The target is UPF0235 protein E3J72_14100 from Planctomycetota bacterium, and the binder is a nanobody. Residues are numbered sequentially along each chain, not by an antibody scheme.

Target sequence: MLEIRDSGRGIIIPVRATPGARRNAVLGLHGGRLKISVCAAPEGGKANKAVAGVLAKALRVRRSQVKLVTGETNRNKTFRVTGLTRDEIEARLNSL

Starting binder sequence: EVQLVESGGGLVQAGGSLRLSCVASGISFGGKFMAWYRQPPGNERDWVATITRAETYYADSVKGRFTVSRDNAKNTLYLQMNSLEPEDTATYYCWDFAYSIWGQGTLVTVSS

Predicted complex (target, then binder):
Amino acid sequence: MLEIRDSGRGIIIPVRATPGARRNAVLGLHGGRLKISVCAAPEGGKANKAVAGVLAKALRVRRSQVKLVTGETNRNKTFRVTGLTRDEIEARLNSL
Amino acid sequence: EVQLVESGGGLVQAGGSLRLSCVASGISFGGKFMAWYRQPPGNERDWVATITRAETYYADSVKGRFTVSRDNAKNTLYLQMNSLEPEDTATYYCWDFAYSIWGQGTLVTVSS
């Protein structure tokens, strides 16, 4: 079960990132975290930006609505999403 | 109550093939976002393949050998496994995002 929570400033989505992959995609779950692969290498924050982009595209929001909160150098990351409710996020991920 | 039931596992020699099935009971498949995972003996559950409305994705270790497909009329997810290797030995699970549920698993054993 994806362990998302409401922080009062947006919805927190836990992510497990796989940089250096063959594709940019939402792949499923890894524990309670959304599993996201990206082609970008981990260096220079490129993977973090790519993960935010994949998440924004999956949720059909602007990239400015998705911000990294924790895990800048860790594959286990959290992102804050503004402009959607918890239910809307779950519905949009189900529709992939 | 919605349940996922995997089947089609068994003992097979290296180089052989198996087709796994995962059937939903209780209602039609909820989401189009589904996946196969596997858990080798004594190890963590690993991602194998994903099927969405438009795309399929595979772990590098199975690409070209495994094919995920779905028959919505039968509420069935399939995993065709070809050119099996001993490293493919695991319990295989199907997963459905909409219900956030796992099946009980089906054991695949590949002998050398």

Every structure and every binding outcome below is a computer prediction; none has been measured in the laboratory.

## Round 1: Y57->I

The first substitution is in CDR2 of the binder. In the starting design, Y57 lies against the target's R23, A25 and L27, a patch that is part charged and part greasy. Isoleucine keeps the hydrophobic character but gives up the aromatic ring and the hydroxyl.

Predicted binding change for Y57->I: none. The starting design remains the current lead. In the model I57 still rests on L27 but no longer reaches R23 or A25. Keeping the hydrophobic contact with L27 may be enough to offset the lost reach.

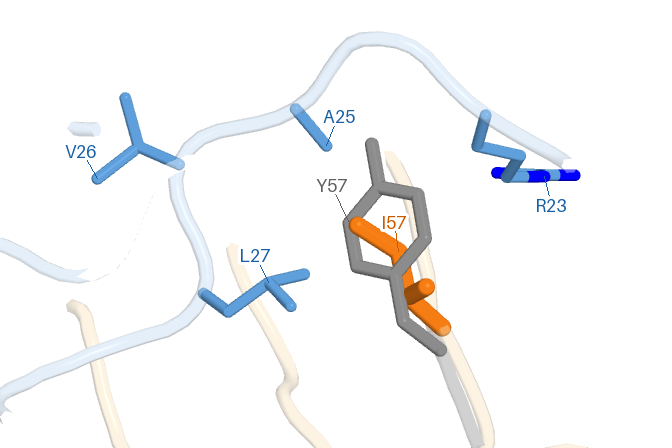
Y57->I in CDR2, with the old side chain in gray, the new one in orange and target residues R23, A25, V26 and L27 in blue. Throughout, dashed lines are the polar contacts of just the one model drawn; the text counts only contacts that most of the models share.

## Round 2: Y57->N with A98->G

Two substitutions arrive together, both made on the starting design. Y57->N puts a small polar side chain where the tyrosine covers R23, A25 and L27. A98->G, in CDR3, removes a methyl group that only grazes the target's N94.

The Y57->N, A98->G variant shows better predicted binding, and it becomes the current lead. N57 now hydrogen-bonds to R23 while still resting on L27, and the backbone of G98 hydrogen-bonds to N94. Elsewhere, the W47 side chain gains a hydrogen bond to the backbone of L27, and the backbone of T56 gains one to R23. A polar side chain plausibly suits the charged R23 better than a greasy one, but the pair was tried only together, so the gain cannot be assigned to either change.

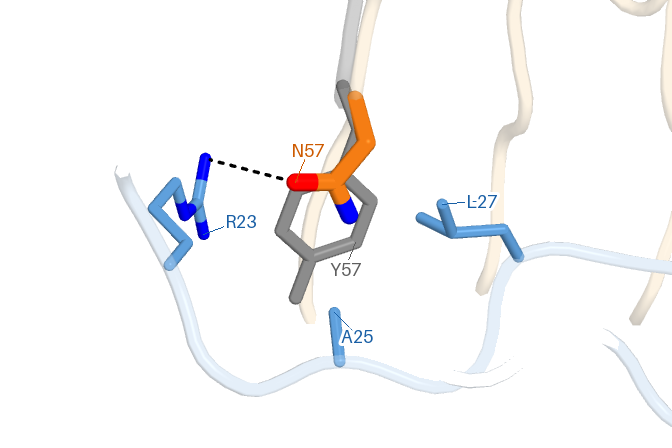
Y57->N in CDR2, near target residues R23, A25 and L27.

## Round 3: T50->L with G98->M

T50, in CDR2, uses its side chain to hydrogen-bond to the backbone of the target's L27 and also packs against that residue. G98, in CDR3, makes a backbone hydrogen bond to N94. The two substitutions put larger, hydrophobic side chains at both places.

Scoring T50->L with G98->M suggests far poorer binding to the target, so the current lead stays. The predicted placement is too uncertain for new contacts to be read. Leucine cannot make the side-chain hydrogen bond that threonine makes to L27, which may contribute, but the round does not separate the two changes.

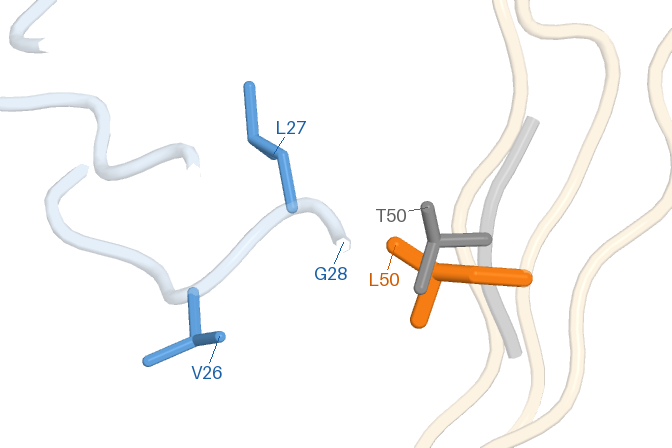
T50->L in CDR2, near target residues V26, L27 and G28.

## Round 4: T52->P with E55->D

Both substitutions fall in CDR2. T52 packs against L96, near the target's C-terminus, and E55 forms a salt bridge with R23. Proline stiffens the backbone at 52; aspartate keeps the negative charge at 55 on a shorter side chain.

Predicted binding change for T52->P with E55->D: a large decrease. The current lead is kept. No dependable arrangement of the new side chains emerges. Proline's rigidity could disturb the loop, and the shorter acid could reach R23 less well; nothing here tells which matters more.

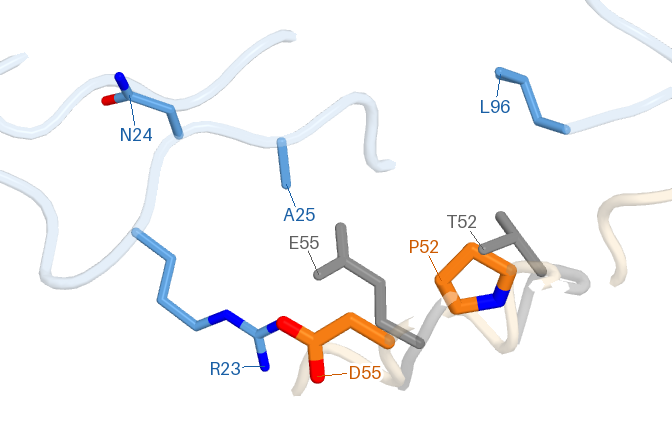
T52->P and E55->D laid onto the earlier design's pose, with target residues R23, N24, A25 and L96.

## Round 5: E55->F

The same acidic position is now changed alone. E55 still pairs with the target's R23 in the current lead, and phenylalanine replaces its charge with a bulky, uncharged ring.

The E55->F variant shows far poorer predicted binding and is not carried forward. Its interface cannot be modelled with confidence. Loss of the negative charge opposite R23 is the likeliest reason, since phenylalanine cannot form a salt bridge.

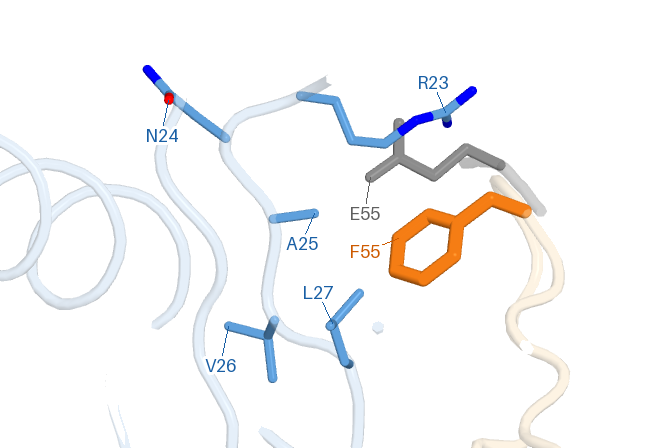
E55->F in CDR2, near target residues R23, N24, A25, V26 and L27.

## Round 6: F97->V

F97, in CDR3, sits among the target's L2, E90, L93 and N94, mostly on the helix near the C-terminus. Valine is also hydrophobic, but much smaller and without a ring.

Scoring F97->V suggests far poorer binding to the target, and the current lead is unchanged. The new contacts are not resolved reliably. Valine probably fills too little of the space that the phenylalanine ring occupies.

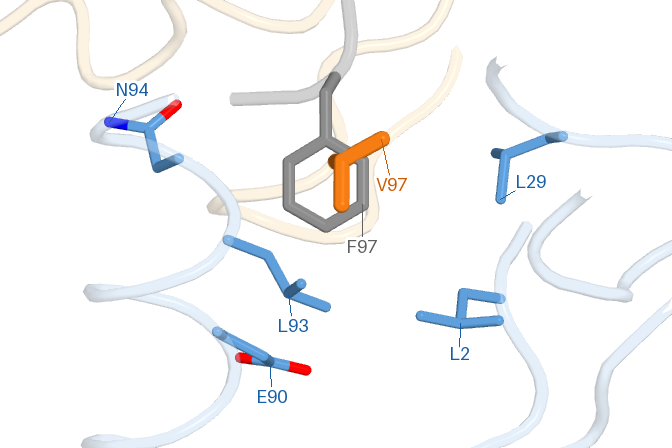
F97->V in CDR3, near target residues L2, L29, E90, L93 and N94.

## Round 7: G30->N

G30 lies in CDR1 and has no lasting contact with the target in the current lead. Asparagine adds a polar side chain at the edge of the interface.

Predicted binding change for G30->N: none. The current lead stays as it is. N30 only brushes the target's N94, and so slight a contact would be expected to add little.

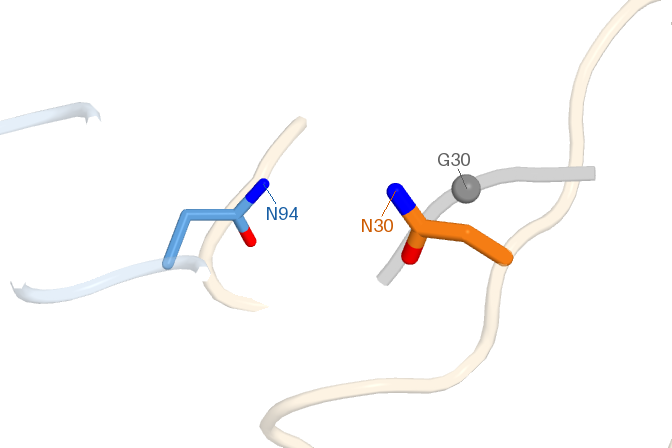
G30->N in CDR1, near target residue N94.

## Round 8: F97->G

This round returns to the CDR3 phenylalanine that packs against L2, E90, L93 and N94. Glycine removes the side chain altogether.

The F97->G variant shows far poorer predicted binding, so the current lead is retained. The model gives no trustworthy set of replacement contacts. With no side chain at 97, the hydrophobic cover over L2 and L93 is presumably lost.

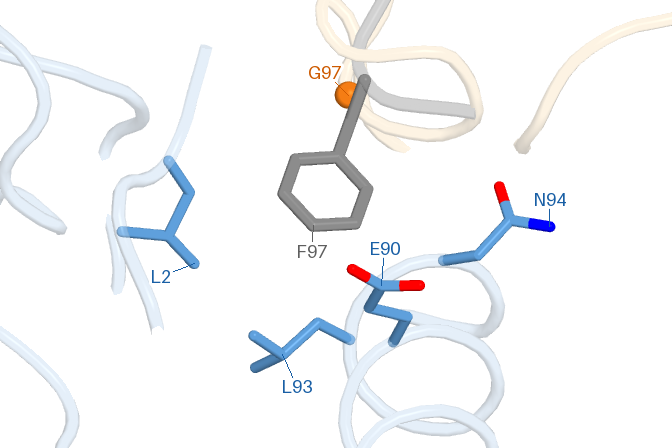
F97->G in CDR3, near target residues L2, E90, L93 and N94.

## Round 9: F33->I

F33, in CDR1, packs against the target's V26, L27, G28 and L96, joining a strand to the C-terminal end. Isoleucine is still hydrophobic, but it is smaller and not aromatic.

Scoring F33->I suggests far poorer binding to the target; the current lead does not change. The position of the new side chain remains unclear. Hydrophobicity alone seems insufficient here, and the size or flatness of the ring may be what matters.

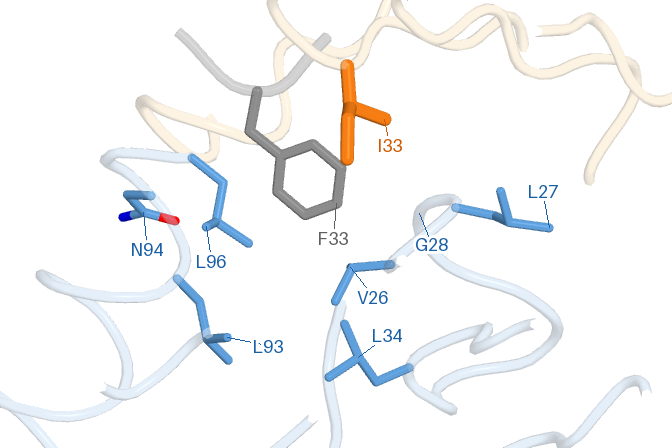
F33->I in CDR1, near target residues V26, L27, G28, L34, L93, N94 and L96.

## Round 10: F33->V with T50->L

Two substitutions are combined again. F33 covers V26, L27, G28 and L96, while T50 hydrogen-bonds through its side chain to the backbone of L27. Valine shrinks the first side chain, and leucine removes the polar group of the second.

Predicted binding change for F33->V with T50->L: a large decrease. The variant is set aside and the current lead stands. No settled interface is predicted. Lost bulk at 33 and a lost hydrogen bond at 50 are both plausible causes, and the pair cannot be untangled.

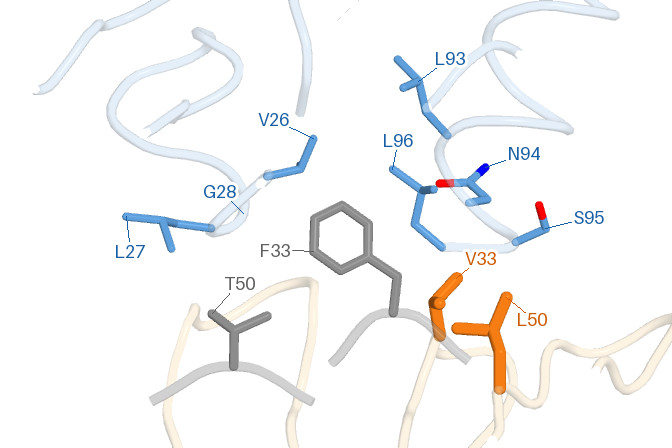
F33->V and T50->L, near target residues V26, L27, G28, L93, N94, S95 and L96.

## Round 11: S100->L

S100, in CDR3, makes only marginal contact with the target's M1. Leucine is larger and hydrophobic, which might seem a fair match for methionine.

The S100->L variant shows far poorer predicted binding, and the current lead is kept. Its contacts cannot be assigned. The serine's slight contact does not explain so large a drop; leucine may simply be too big for the space.

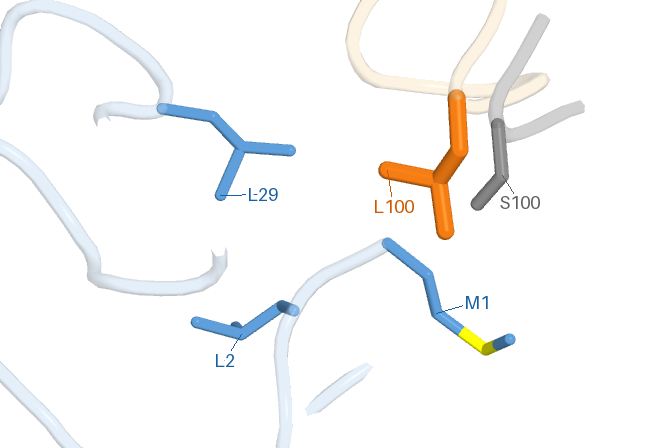
S100->L in CDR3, near target residues M1, L2 and L29.

## Round 12: A35->N

A35, at the end of CDR1, is a small residue that just reaches the target's L27. Asparagine is bulkier and polar.

Scoring A35->N suggests far poorer binding to the target, leaving the current lead in place. The modelled interface is not reliable enough to show where N35 goes. The old contact is too minor to account for the loss, though a larger polar group beside L27 may be poorly accommodated.

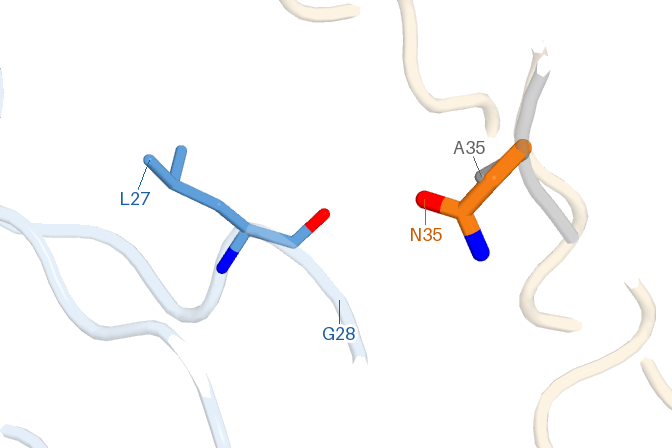
A35->N in CDR1, near target residues L27 and G28.

## Round 13: F33->G

F33 is tested once more, still packed against V26, L27, G28 and L96. Glycine takes away the entire side chain.

Predicted binding change for F33->G: a large decrease. The current lead remains. No confident contacts replace those of the ring. The probable reason is the loss of hydrophobic cover on this part of the target.

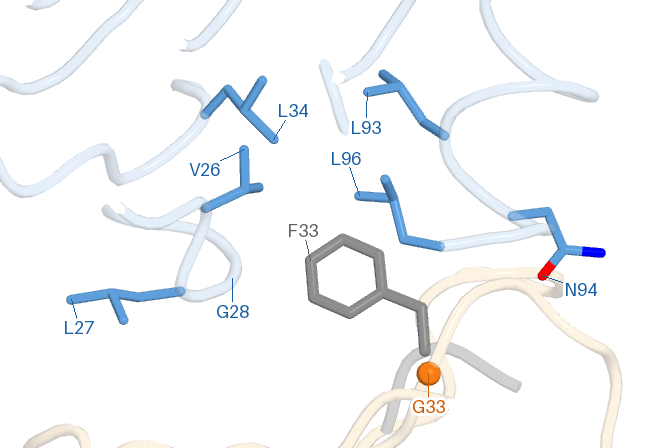
F33->G laid onto the earlier design's pose, with target residues V26, L27, G28, L34, L93, N94 and L96.

## Round 14: F97->Y

At position 97 the phenylalanine contacts L2, E90, L93 and N94. Tyrosine keeps the ring and adds a hydroxyl group.

The F97->Y variant shows better predicted binding and becomes the current lead. Y97 keeps all four packing contacts and gains a hydrogen bond to E90. That extra polar contact, won without giving up the ring, is the likely reason.

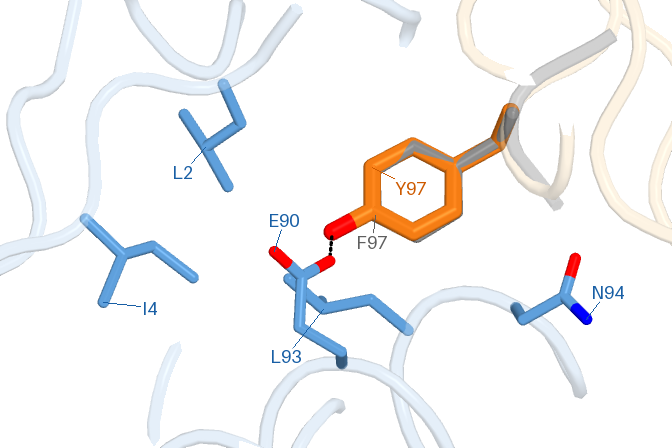
F97->Y in CDR3, near target residues L2, I4, E90, L93 and N94.

## Round 15: N57->R

N57, carried in from round 2, rests on L27 in the current lead. Its hydrogen bond to R23 is not present in this model. Arginine is much longer and positively charged.

Scoring N57->R suggests far poorer binding to the target, so N57 is retained in the current lead. The new side chain has no dependable placement. Repulsion from the target's nearby R23 is a reasonable explanation.

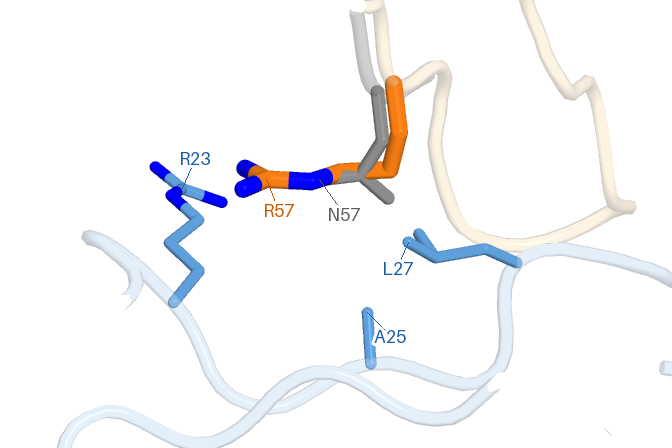
N57->R in CDR2, near target residues R23, A25 and L27.

## Round 16: K32->T

K32, in CDR1, makes only a glancing contact with the target's N94. Threonine is shorter and uncharged but still able to hydrogen-bond.

Predicted binding change for K32->T: a large increase. This variant is the new current lead. The T32 side chain hydrogen-bonds to the backbone of N94, S95 and L96, and the two backbones also hydrogen-bond between T32 and N94. N57 again hydrogen-bonds to R23, while R53 now sits near the like-charged R60. A compact polar side chain probably suits this stretch of exposed backbone better than a long charged one.

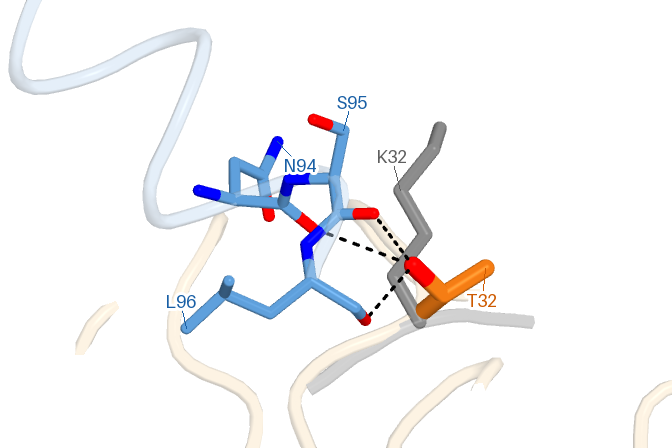
K32->T in CDR1, near target residues N94, S95 and L96.

## Round 17: R53->K

R53, in CDR2, packs against L96, shares a backbone-to-backbone hydrogen bond with it, and uses its side chain to hydrogen-bond to the backbone of S95. It also lies near R60, another positive charge. Lysine preserves the charge.

The R53->K variant shows unchanged predicted binding, and the current lead keeps R53. K53 retains the contacts with S95 and L96 and is no longer listed close to R60, but N57 loses its hydrogen bond to R23. The shared positive charge and preserved contacts fit the even result.

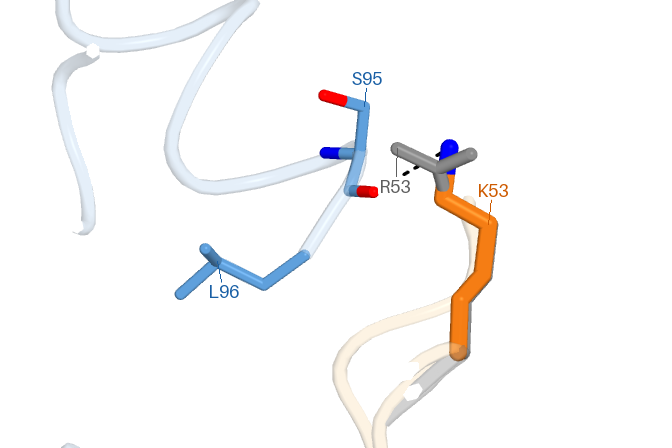
R53->K in CDR2, near target residues S95 and L96.

## Round 18: A54->S

A54, also in CDR2, has no lasting contact with the target. Serine adds a single hydroxyl group.

Scoring A54->S suggests unchanged binding to the target, and the current lead stays. S54 makes no lasting contact either, so a neutral result is unsurprising.

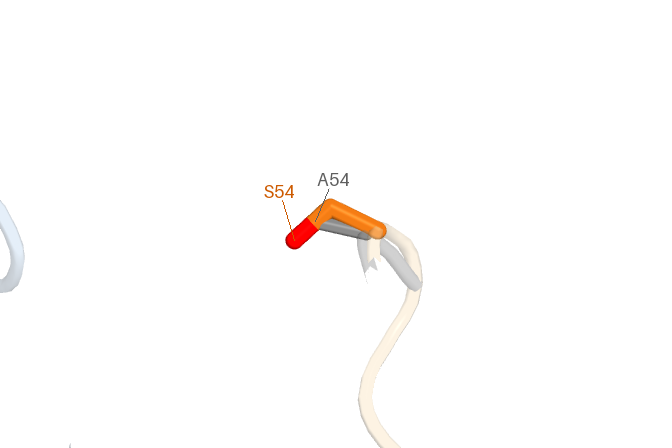
A54->S in CDR2, where no target residue is close enough to be drawn.

## The final design

The best design is the lead from round 16. It carries K32->T, Y57->N, F97->Y and A98->G, and its predicted binding is far better than that of the starting design.

Final binder sequence: EVQLVESGGGLVQAGGSLRLSCVASGISFGGTFMAWYRQPPGNERDWVATITRAETNYADSVKGRFTVSRDNAKNTLYLQMNSLEPEDTATYYCWDYGYSIWGQGTLVTVSS

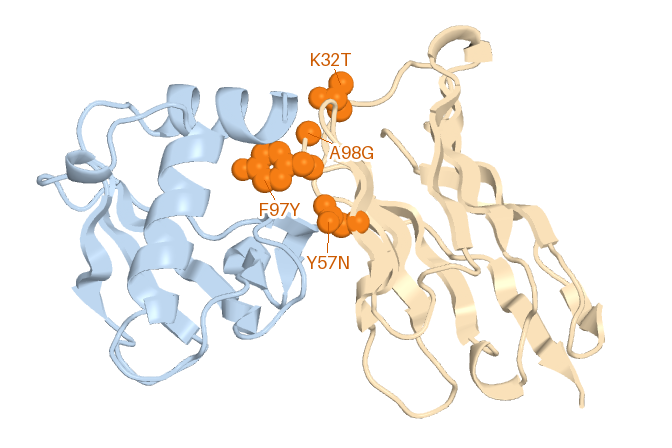
The whole final complex, with the target in pale blue, the binder in pale orange and the side chains changed from the start as orange spheres.

## What this target wants from a binder

The predictions favor a binder that covers the strand around L27 and the C-terminal stretch from E90 to L96. Position 33 calls for phenylalanine: isoleucine and glycine each fare far worse alone, as does valine alongside T50->L. Position 97 needs an aromatic ring, preferably tyrosine, which can also reach E90.

Around these rings, polar groups matter. Threonine at 32 suits the exposed backbone of N94 to L96. Threonine at 50 is worth keeping for its bond to L27, although its replacement was never tested alone. Either arginine or lysine serves at 53.

Near R23, glutamate at 55 is favored and a positive charge at 57 is best avoided. Asparagine at 57 and glycine at 98 improve the prediction together, with their shares unknown. Bulk at 35 and 100 is also best avoided, though the contacts do not fully explain why. Positions 30 and 54 appear tolerant of the small polar changes tried.